# Side-chain replacements in a minibinder for nucleoid-associated protein H0X62_14225

The target is nucleoid-associated protein H0X62_14225 from Bacteroidota.

Target sequence: MFGDMMGKLQEMKQKMEEIKKRLETITVEAEAGDGAITVTANGNKKIVNVNINEEIAKGDKEELEDLLLVAINRALEKAEKVNEAEMQGAASGFLPPEMGG

Starting binder sequence: MEELKKEIEEGYKFYDAVKEFFEEAEKDAGLYIAPNREKSMKGLPPEKKSMKEIIKRKEKPIKAHKEFLKNIEKRIKELEKELKELEKEEKNN

In silico complex, binder last:
């Protein structure tokens, strides 16, 4: 009984690793300040690129920090949606309804 | 009786493996997203989503994980009760 479920757990672990590899290659992008700051995140919710316009970089520090927070949070929100979509498709096979009981 | 003892042991091993798997999955999906900093948003629109909303979206999978573990534990306890009843019957015979 439990031995069969252990095997299914190992299969799910393998599938999750494959999904994580795929998510590493999927990117999303967000901007703030009309493109003054562009942030790129991947499907594993890691920031992989930040681009800051020269004009903003030479300007007010507080404005730069505020725009960066906006762009980062927007990028991470998009990454979360991609992550959820990929993870939702994978999880359907492990938690049978009778075990949920 | 030896088969029942072995099944209980396998049950505890399975519980621990599932718990570890869920802890890793929860960490990967977890609360590492930077919190919305309302005080730092002077002169700019605040981030509309709060940390509370992010946590709320993740609560449903966490609750499902806890319930799955609870059901495994319940099954193990049922087997332990059965074992105790069998052990009591052998002493009386």
């Amino acid at each position: 009984m439990f031995g069969d479920m252990m095997g299914k757990l190992q299969e799910m672990k393998q599938k999750m690793e494959e999904i994580k590899k795929r998510l590493e290659t999927i990117t999303v992008e967000a901007e703030a300040g009309d493109g003054a700051i562009t942030v790129t995140a991947n499907g594993n919710k890691k920031i992989v690129n930040v681009n800051i316009n020269e004009e903003i970089a030479k300007g007010d520090k507080e404005e730069l920090e505020d725009l960066l927070l906006v762009a980062i949070n927007r990028a991470l929100e998009k990454a979360e949606k991609v992550n959820e979509a990929e993870m939702q498709g994978a999880a359907s096979g492990f938690l049978p309804p009778e075990m949920g009981g | 009786m030896e088969e029942l003892k072995k099944e209980i042991e396998e049950g505890y091993k399975f519980y621990d493996a599932v718990k570890e798997f869920f802890e890793e999955a929860e960490k990967d999906a977890g609360l590492y997203i930077a919190p919305n900093r309302e005080k730092s948003m002077k002169g700019l629109p605040p981030e509309k989503k709060s940390m509370k909303e992010i946590i709320k979206r993740k609560e449903k999978p966490i609750k499902a994980h806890k319930e799955f573990l609870k059901n495994i534990e319940k099954r193990i306890k049922e087997l332990e009760k059965e074992l105790k009843e069998l052990e009591k019957e052998e002493k009386n015979n």

All structures and changes in binding described here are predictions, not measurements.

## F14E+I33L+L44M

In the starting binder, F14 on helix 1 rests against target F2, M5 and M6, while I33 and L44 have no consistent partners. Our model estimates that F14E+I33L+L44M diminishes binding. The mutant cannot be placed reliably on the target. A likely cause is the charged glutamate facing a hydrophobic patch, although the replacements are not tested separately.

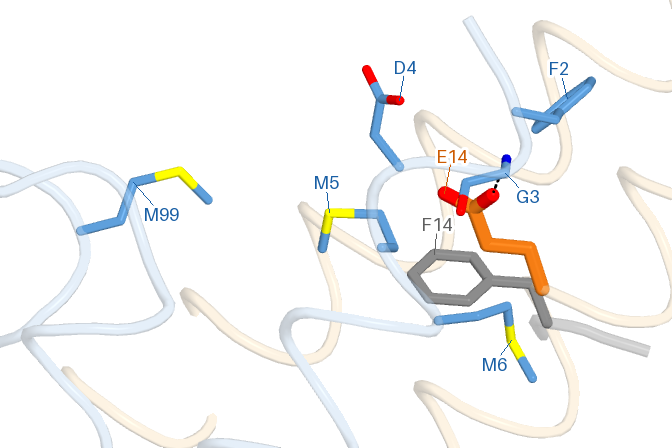
F14E near target F2, M5 and M6, with the old side chain gray, the new one orange and target residues blue. These views use one predicted model apiece and draw its polar contacts as dashes; a bond that most other predictions lack is treated as absent in the text.

## F21R+D28N+L44Y

Binder F21 lies against target L9, M12, K13 and M16, D28 forms a salt bridge with target K20, and L44 makes no stable contact. In the prediction, F21R+D28N+L44Y seems to hurt binding. No dependable pose emerges. Arginine probably suits this largely nonpolar surface poorly, and neutral asparagine cannot keep the salt bridge.

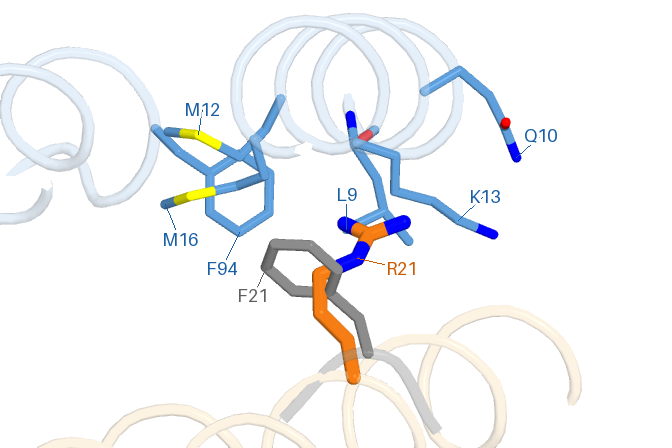
F21R, overlaid on the parent pose, near target L9, M12, K13 and M16.

## G11Q+L44W+E47D

Binder G11 grazes target F2, loop residue L44 has no regular partner, and E47 on helix 3 meets target N73. Under G11Q+L44W+E47D, the interface is predicted to become weaker. The binding mode is uncertain, so contacts cannot show whether added bulk or the shorter acid is responsible.

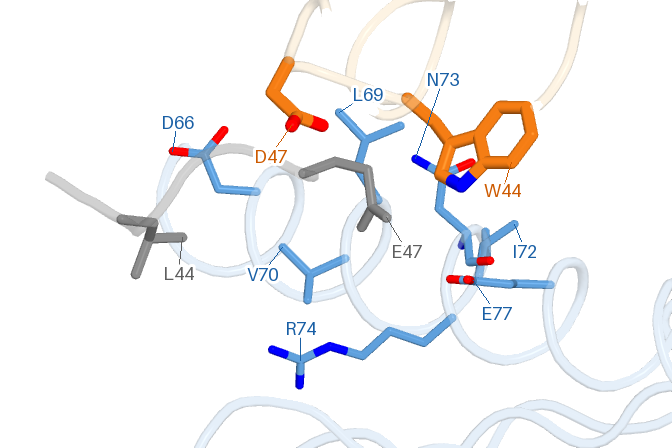
L44W and E47D, overlaid on the parent pose, near target V70, N73 and R74.

## E7L+K13Q+A17I

On binder helix 1, E7 contacts target F2, while A17 and, faintly, K13 contact target M6. If E7L+K13Q+A17I is made, the binder is expected to bind far worse. The model finds no convincing complex. Branched isoleucine may fit poorly where alanine sits close to the target.

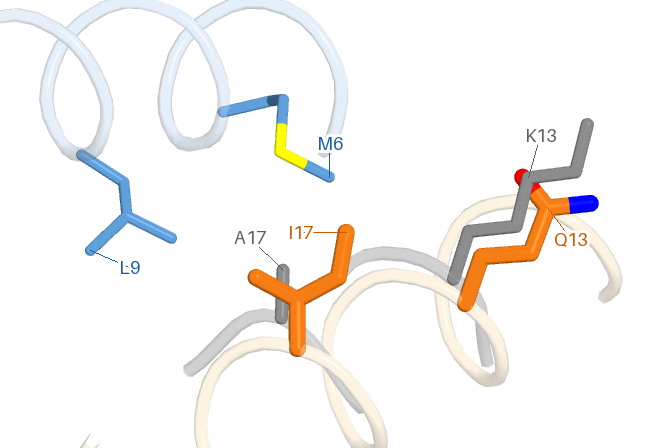
A17I and K13Q, overlaid on the parent pose, near target M6 and L9.

## E10I+G11I+R57L

Binder E10 brushes target F2 and G3, G11 brushes target F2, and R57 has no lasting contact. The computed change in binding for E10I+G11I+R57L is a large decrease. The mutant's position is unresolved. Isoleucine in place of glycine might crowd target F2 despite their compatible chemistry.

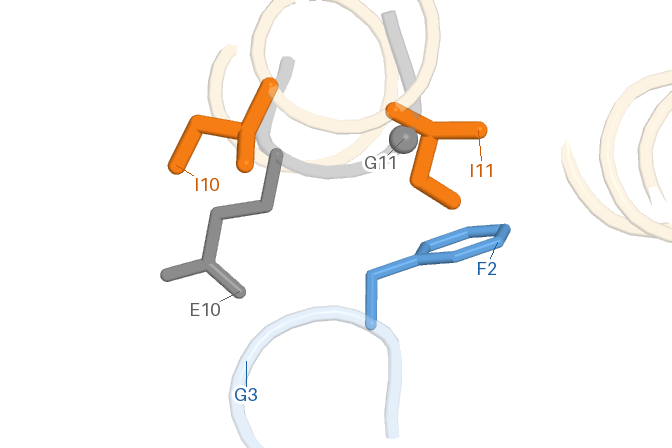
E10I and G11I, overlaid on the parent pose, near target F2 and G3.

## E10T+F22Y+A34I

Of these binder positions, only E10 reaches the target, lightly, at F2 and G3. According to the prediction, the E10T+F22Y+A34I mutant binds worse than the parent sequence, which is still the starting design. No reliable pose results, and the sparse original contacts do not explain the loss.

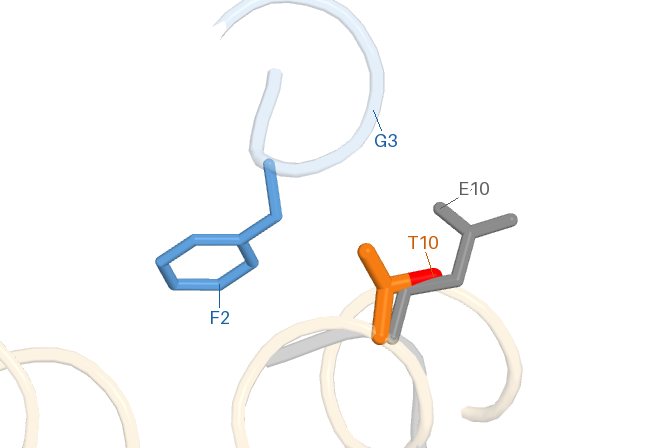
E10T, overlaid on the parent pose, near target F2 and G3.

## E7R+E10R+F21L

Binder E7 and E10 border target F2, and F21 covers target L9, M12, K13 and M16. Our model estimates that E7R+E10R+F21L greatly diminishes binding. The complex is poorly defined. Leucine may cover less of the patch than phenylalanine, and the two charge reversals could also contribute.

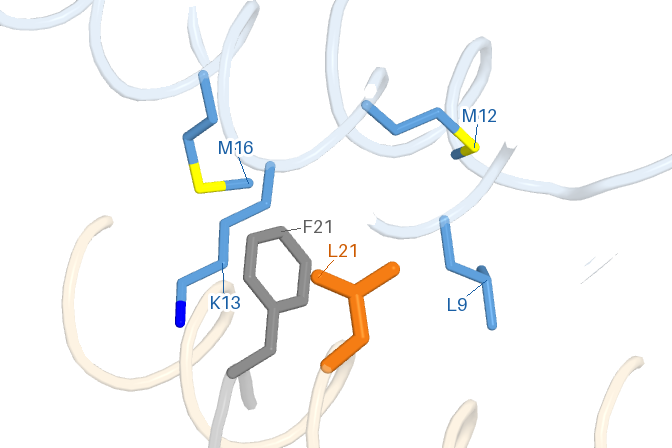
F21L near target L9, M12, K13 and M16.

## A34L+P46Y

Neither A34, on binder helix 2, nor P46, early in helix 3, contacts the target consistently. In the model, A34L+P46Y seems to help binding, and the mutant becomes the parent sequence. Y46 lies against target L69, and L34 just reaches target N73. Binder F22, S40 and M41 also gain contacts with target L95, D66 and E62, respectively. The larger side chains plausibly extend the interface, although their separate contributions are unknown.

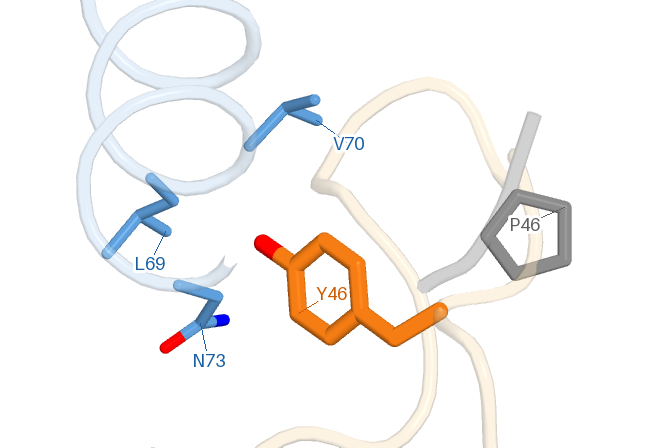
P46Y near target L69, V70 and N73.

## R57S+N71A+I72T

On binder helix 3, R57 now forms a salt bridge with target E84, N71 rests against target M99, and I72 skims target F2 and M99. Under R57S+N71A+I72T, the predicted interface is neither appreciably stronger nor weaker, and the parent sequence stays. S57 only grazes target E84, A71 loses its contact, and T72 still skims target F2. Binder V18 gains target L9, while contacts with target E62, E63 and D66 disappear. The salt bridge appears dispensable in this setting.

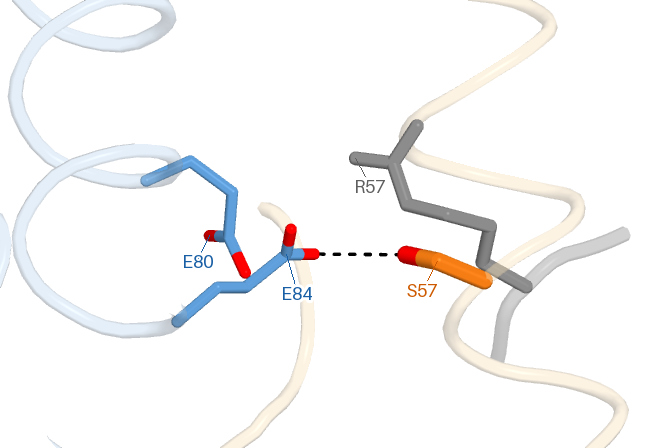
R57S near target E80 and E84.

## R37Q+P61S+A64K

Binder R37 lightly touches target D66 and L69, whereas P61 and A64 have no steady partners. If R37Q+P61S+A64K is made, the binder is expected to bind better, so all three replacements are kept. The pose shifts: Q37 brushes target N73, K64 brushes target L95, and S61 remains unengaged. The backbone of binder G30 hydrogen-bonds to target K45, and binder L31 and L34 meet target E80 and I72, as contacts with target E62, E63 and D66 are lost. The benefit probably comes from this repositioning, perhaps helped by removing a proline from helix 3.

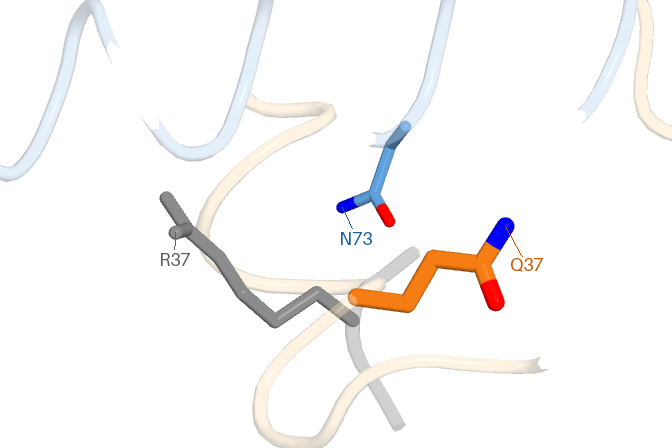
R37Q near target N73, with the old binder overlaid on the new pose.

## E10V+F14P+Y46E

Binder E10 grazes target F2 and G3, F14 nestles among target F2, M5, M6 and L9, and Y46 currently lacks a partner. The computed change in binding for E10V+F14P+Y46E is a large decrease. No credible pose remains. Proline probably disrupts helix 1 as well as removing the aromatic ring.

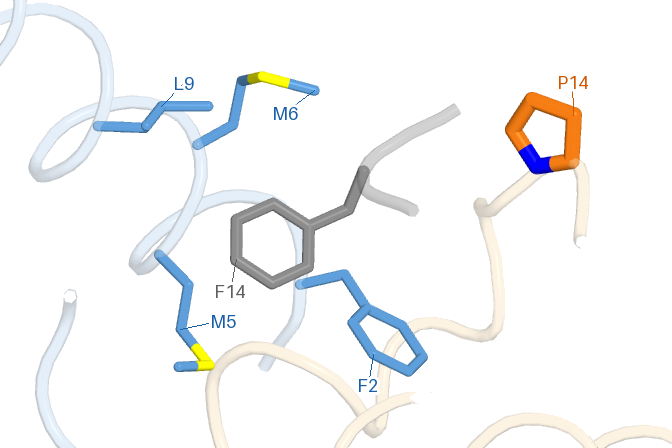
F14P, overlaid on the parent pose, near target F2, M5, M6 and L9.

## Y32P+P35R+H65R

Binder Y32 leans on target K45, P35 skims target L69, and H65 contacts target L95. According to the prediction, the Y32P+P35R+H65R mutant binds better than the parent sequence, which it succeeds. None of the new residues contacts the target consistently. Instead, binder L34 meets target E80, M41 meets target N73, and Y46 hydrogen-bonds to target K81, while binder F22, G30 and L31 lose contacts. The effect looks indirect, possibly because relocating a proline reshapes helix 2.

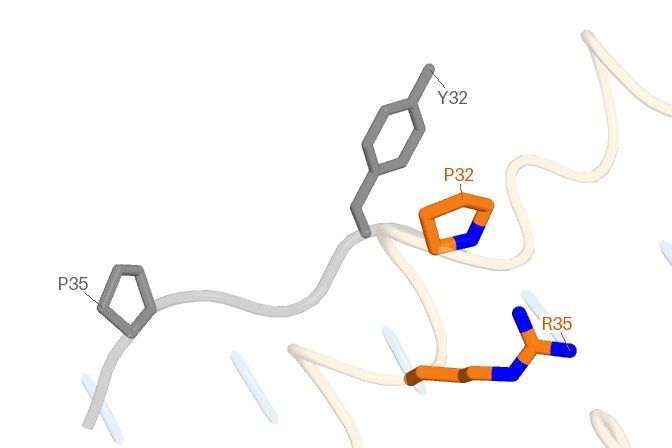
Y32P and P35R, with the old binder overlaid on the new pose and no target residue close enough to draw.

## F14Y+Q37F+N71Y

Binder F14 now contacts target F2, M5, M6, L9 and M99, Q37 grazes target L76, and N71 has no regular partner. Our model estimates that F14Y+Q37F+N71Y sharply diminishes binding. Y14 loses target M99, F37 lies against target N73, and Y71 remains unengaged. Binder M41 and L44 find new partners, but contacts with target R74 and the hydrogen bond from binder Y46 are lost. The Y14 hydroxyl may be unwelcome in a nonpolar site, and F37 may displace its neighbors.

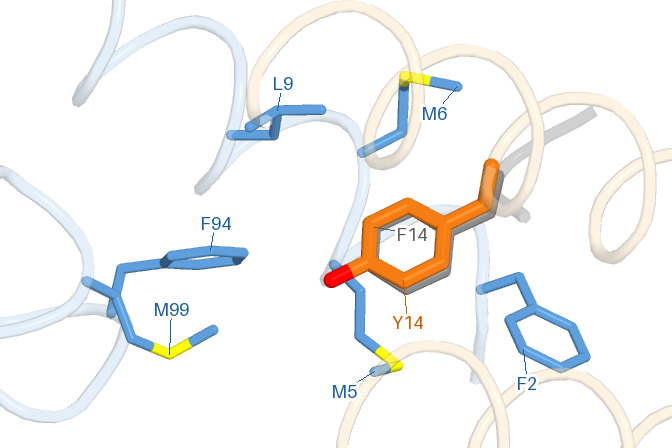
F14Y near target F2, M5, M6, L9 and M99.

## F14H+F68P+R75Q

Binder F14 occupies its hydrophobic site, F68 rests against target P96 and M99, and R75 flanks target F2. In the prediction, F14H+F68P+R75Q seems to hurt binding severely. The mutant has no well-defined placement. Polar histidine probably substitutes poorly for phenylalanine, and proline may break helix 3.

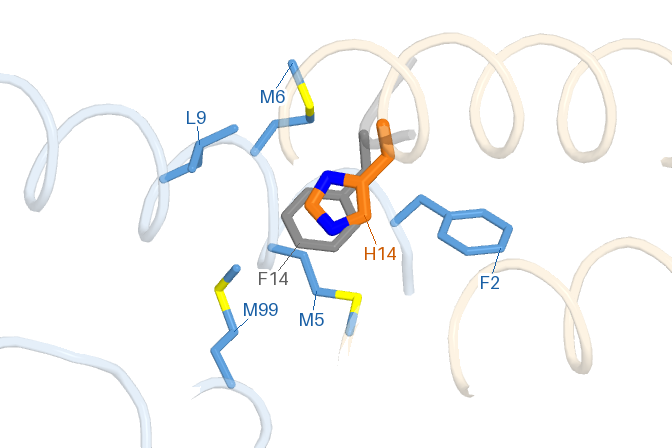
F14H near target F2, M5, M6, L9 and M99.

## E10D+L34F+L79Q

Binder E10 and L79 lie at the fringe of target F2, and L34 contacts target E80. Under E10D+L34F+L79Q, the interface is predicted to become much weaker. D10 and Q79 still brush target F2, but the pose shifts and F34 meets target L76. Binder S40 and S50 gain hydrogen bonds, while M41, Y46 and E47 lose contacts and K58 approaches the like-charged target K45. The ring at position 34 may be too bulky for the parent arrangement.

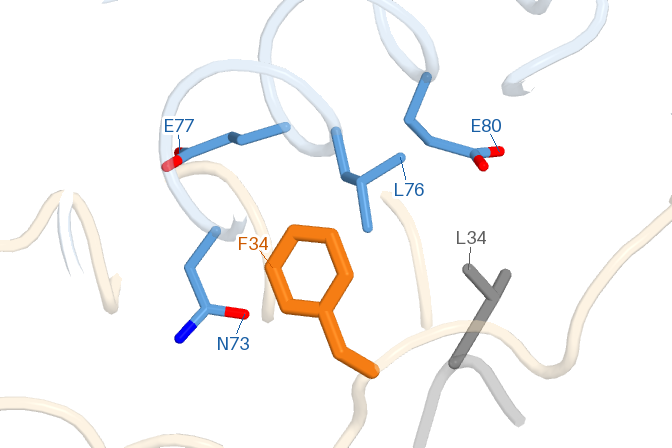
L34F near target N73, L76, E77 and E80.

## A17K+A29N+E47L

Binder A17 contacts target M6, A29 grazes target K45, and E47 lies against target R74 and E77, forming a salt bridge with the arginine. If A17K+A29N+E47L is made, the binder is expected to bind worse. K17 keeps its contact, N29 also brushes target G101, and L47 touches target N73, R74 and E77 without the charge pairing. Binder S50 replaces Y46 in hydrogen-bonding to target K81, and binder K58 nears target K45. Less favorable electrostatics is a plausible cause.

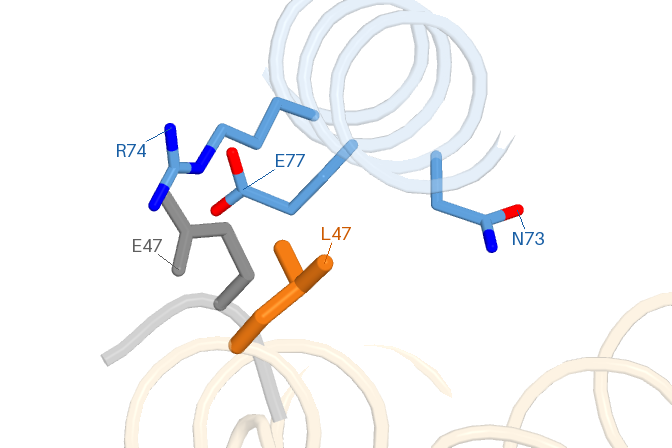
E47L near target N73, R74 and E77.

## E10L+L34I

Binder E10 skims target F2 and G3, and L34 rests against target E80. The computed change in binding for E10L+L34I is negligible, and neither replacement is kept. Both new residues retain these contacts, and the backbone of binder A29 gains a hydrogen bond to target K45. Position 10 appears peripheral, and isoleucine seems an adequate match for leucine here.

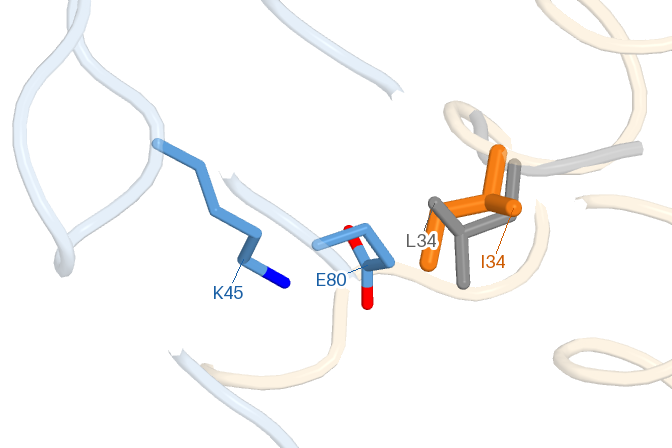
L34I near target K45 and E80.

## F14W+S40L+F68M

Binder F14 and F68 share target M99 alongside their other hydrophobic partners, and S40 grazes target N73. According to the prediction, the F14W+S40L+F68M mutant binds far worse than the parent sequence. The pose shifts, W14 loses target M99, L40 and M68 make no stable contacts, and the hydrogen bond from binder Y46 disappears. Tryptophan may be too large, and flexible methionine may not replace the flat ring.

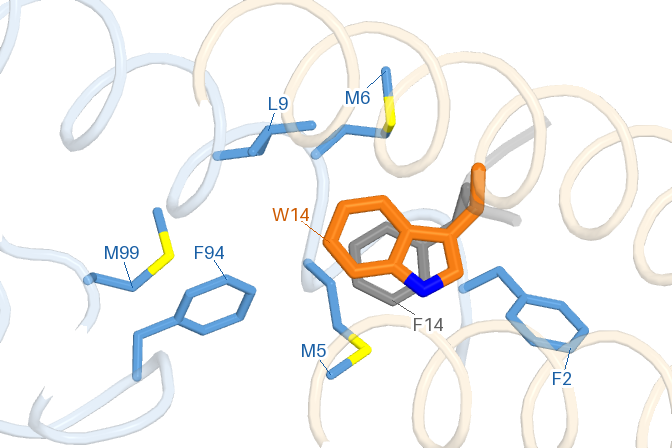
F14W near target F2, M5, M6, L9 and M99.

## E10Y+F21T+N71Y

Binder E10 brushes target F2 and G3, F21 spans target L9, M12, K13 and M16, and N71 is unengaged. Our model estimates that E10Y+F21T+N71Y diminishes binding. T21 no longer reaches target M12 or M16, the new tyrosines make only glancing contacts, and binder Y46 and M51 lose their partners. Gains at binder F14, V18 and Q37 apparently fail to offset the reduced hydrophobic coverage.

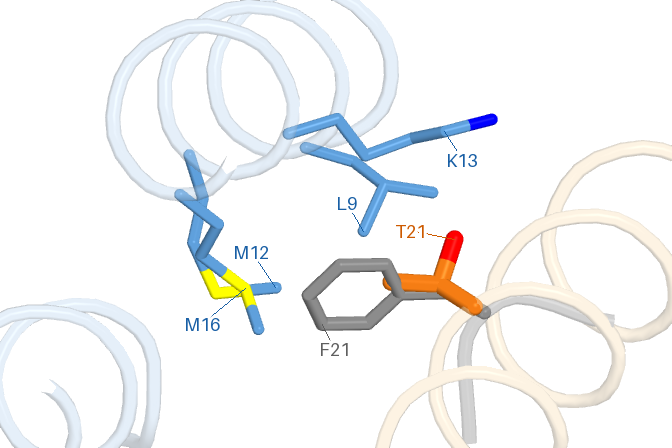
F21T near target L9, M12, K13 and M16.

## Final design and target preferences

The best design carries Y32P+A34L+P35R+R37Q+P46Y+P61S+A64K+H65R. It has a confidently modelled interface and is predicted to bind far better than the starting design.

Final binder sequence: MEELKKEIEEGYKFYDAVKEFFEEAEKDAGLPILRNQEKSMKGLPYEKKSMKEIIKRKEKSIKKRKEFLKNIEKRIKELEKELKELEKEEKNN

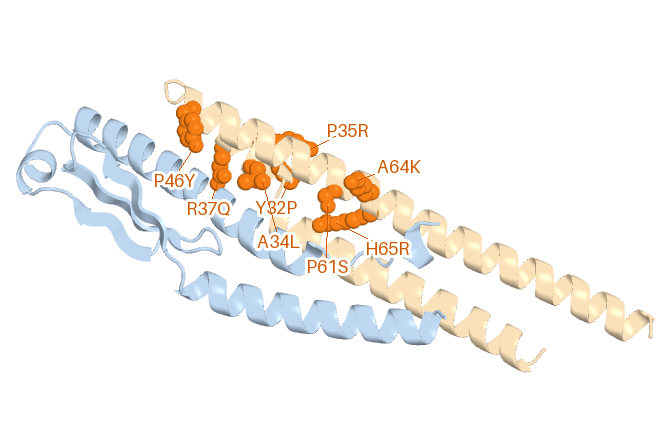
The final complex, with the target pale blue, the binder pale orange and side chains that differ from the start shown as orange spheres.

Because every mutant combines replacements, preferences at single positions are inferences. The predictions favor phenylalanine at binder positions 14 and 21, covering the methionine-rich target surface from F2 to M16, and at 68, against target P96 and M99. Binder A17 contacts target M6, and E7, R75 and I76 surround target F2.

Along the target helix from V70 to E84, the predictions favor a mixed surface. Binder position 34 accepts leucine or isoleucine, M41, L44, M51 and I54 supply nonpolar contacts, and Y46 and S50 hydrogen-bond to target K81 and E77. Binder E47 and K58 pair with target R74 and E80, and binder D28 with target K20 on the first helix. The salt bridge from binder R57 to target E84 appears less important.

The predictions argue against replacing the three key phenylalanines, even with other aromatics at position 14. They also disfavor mutants that enlarge binder G11 or A17, put a ring at 34, or remove the charge of D28 or E47.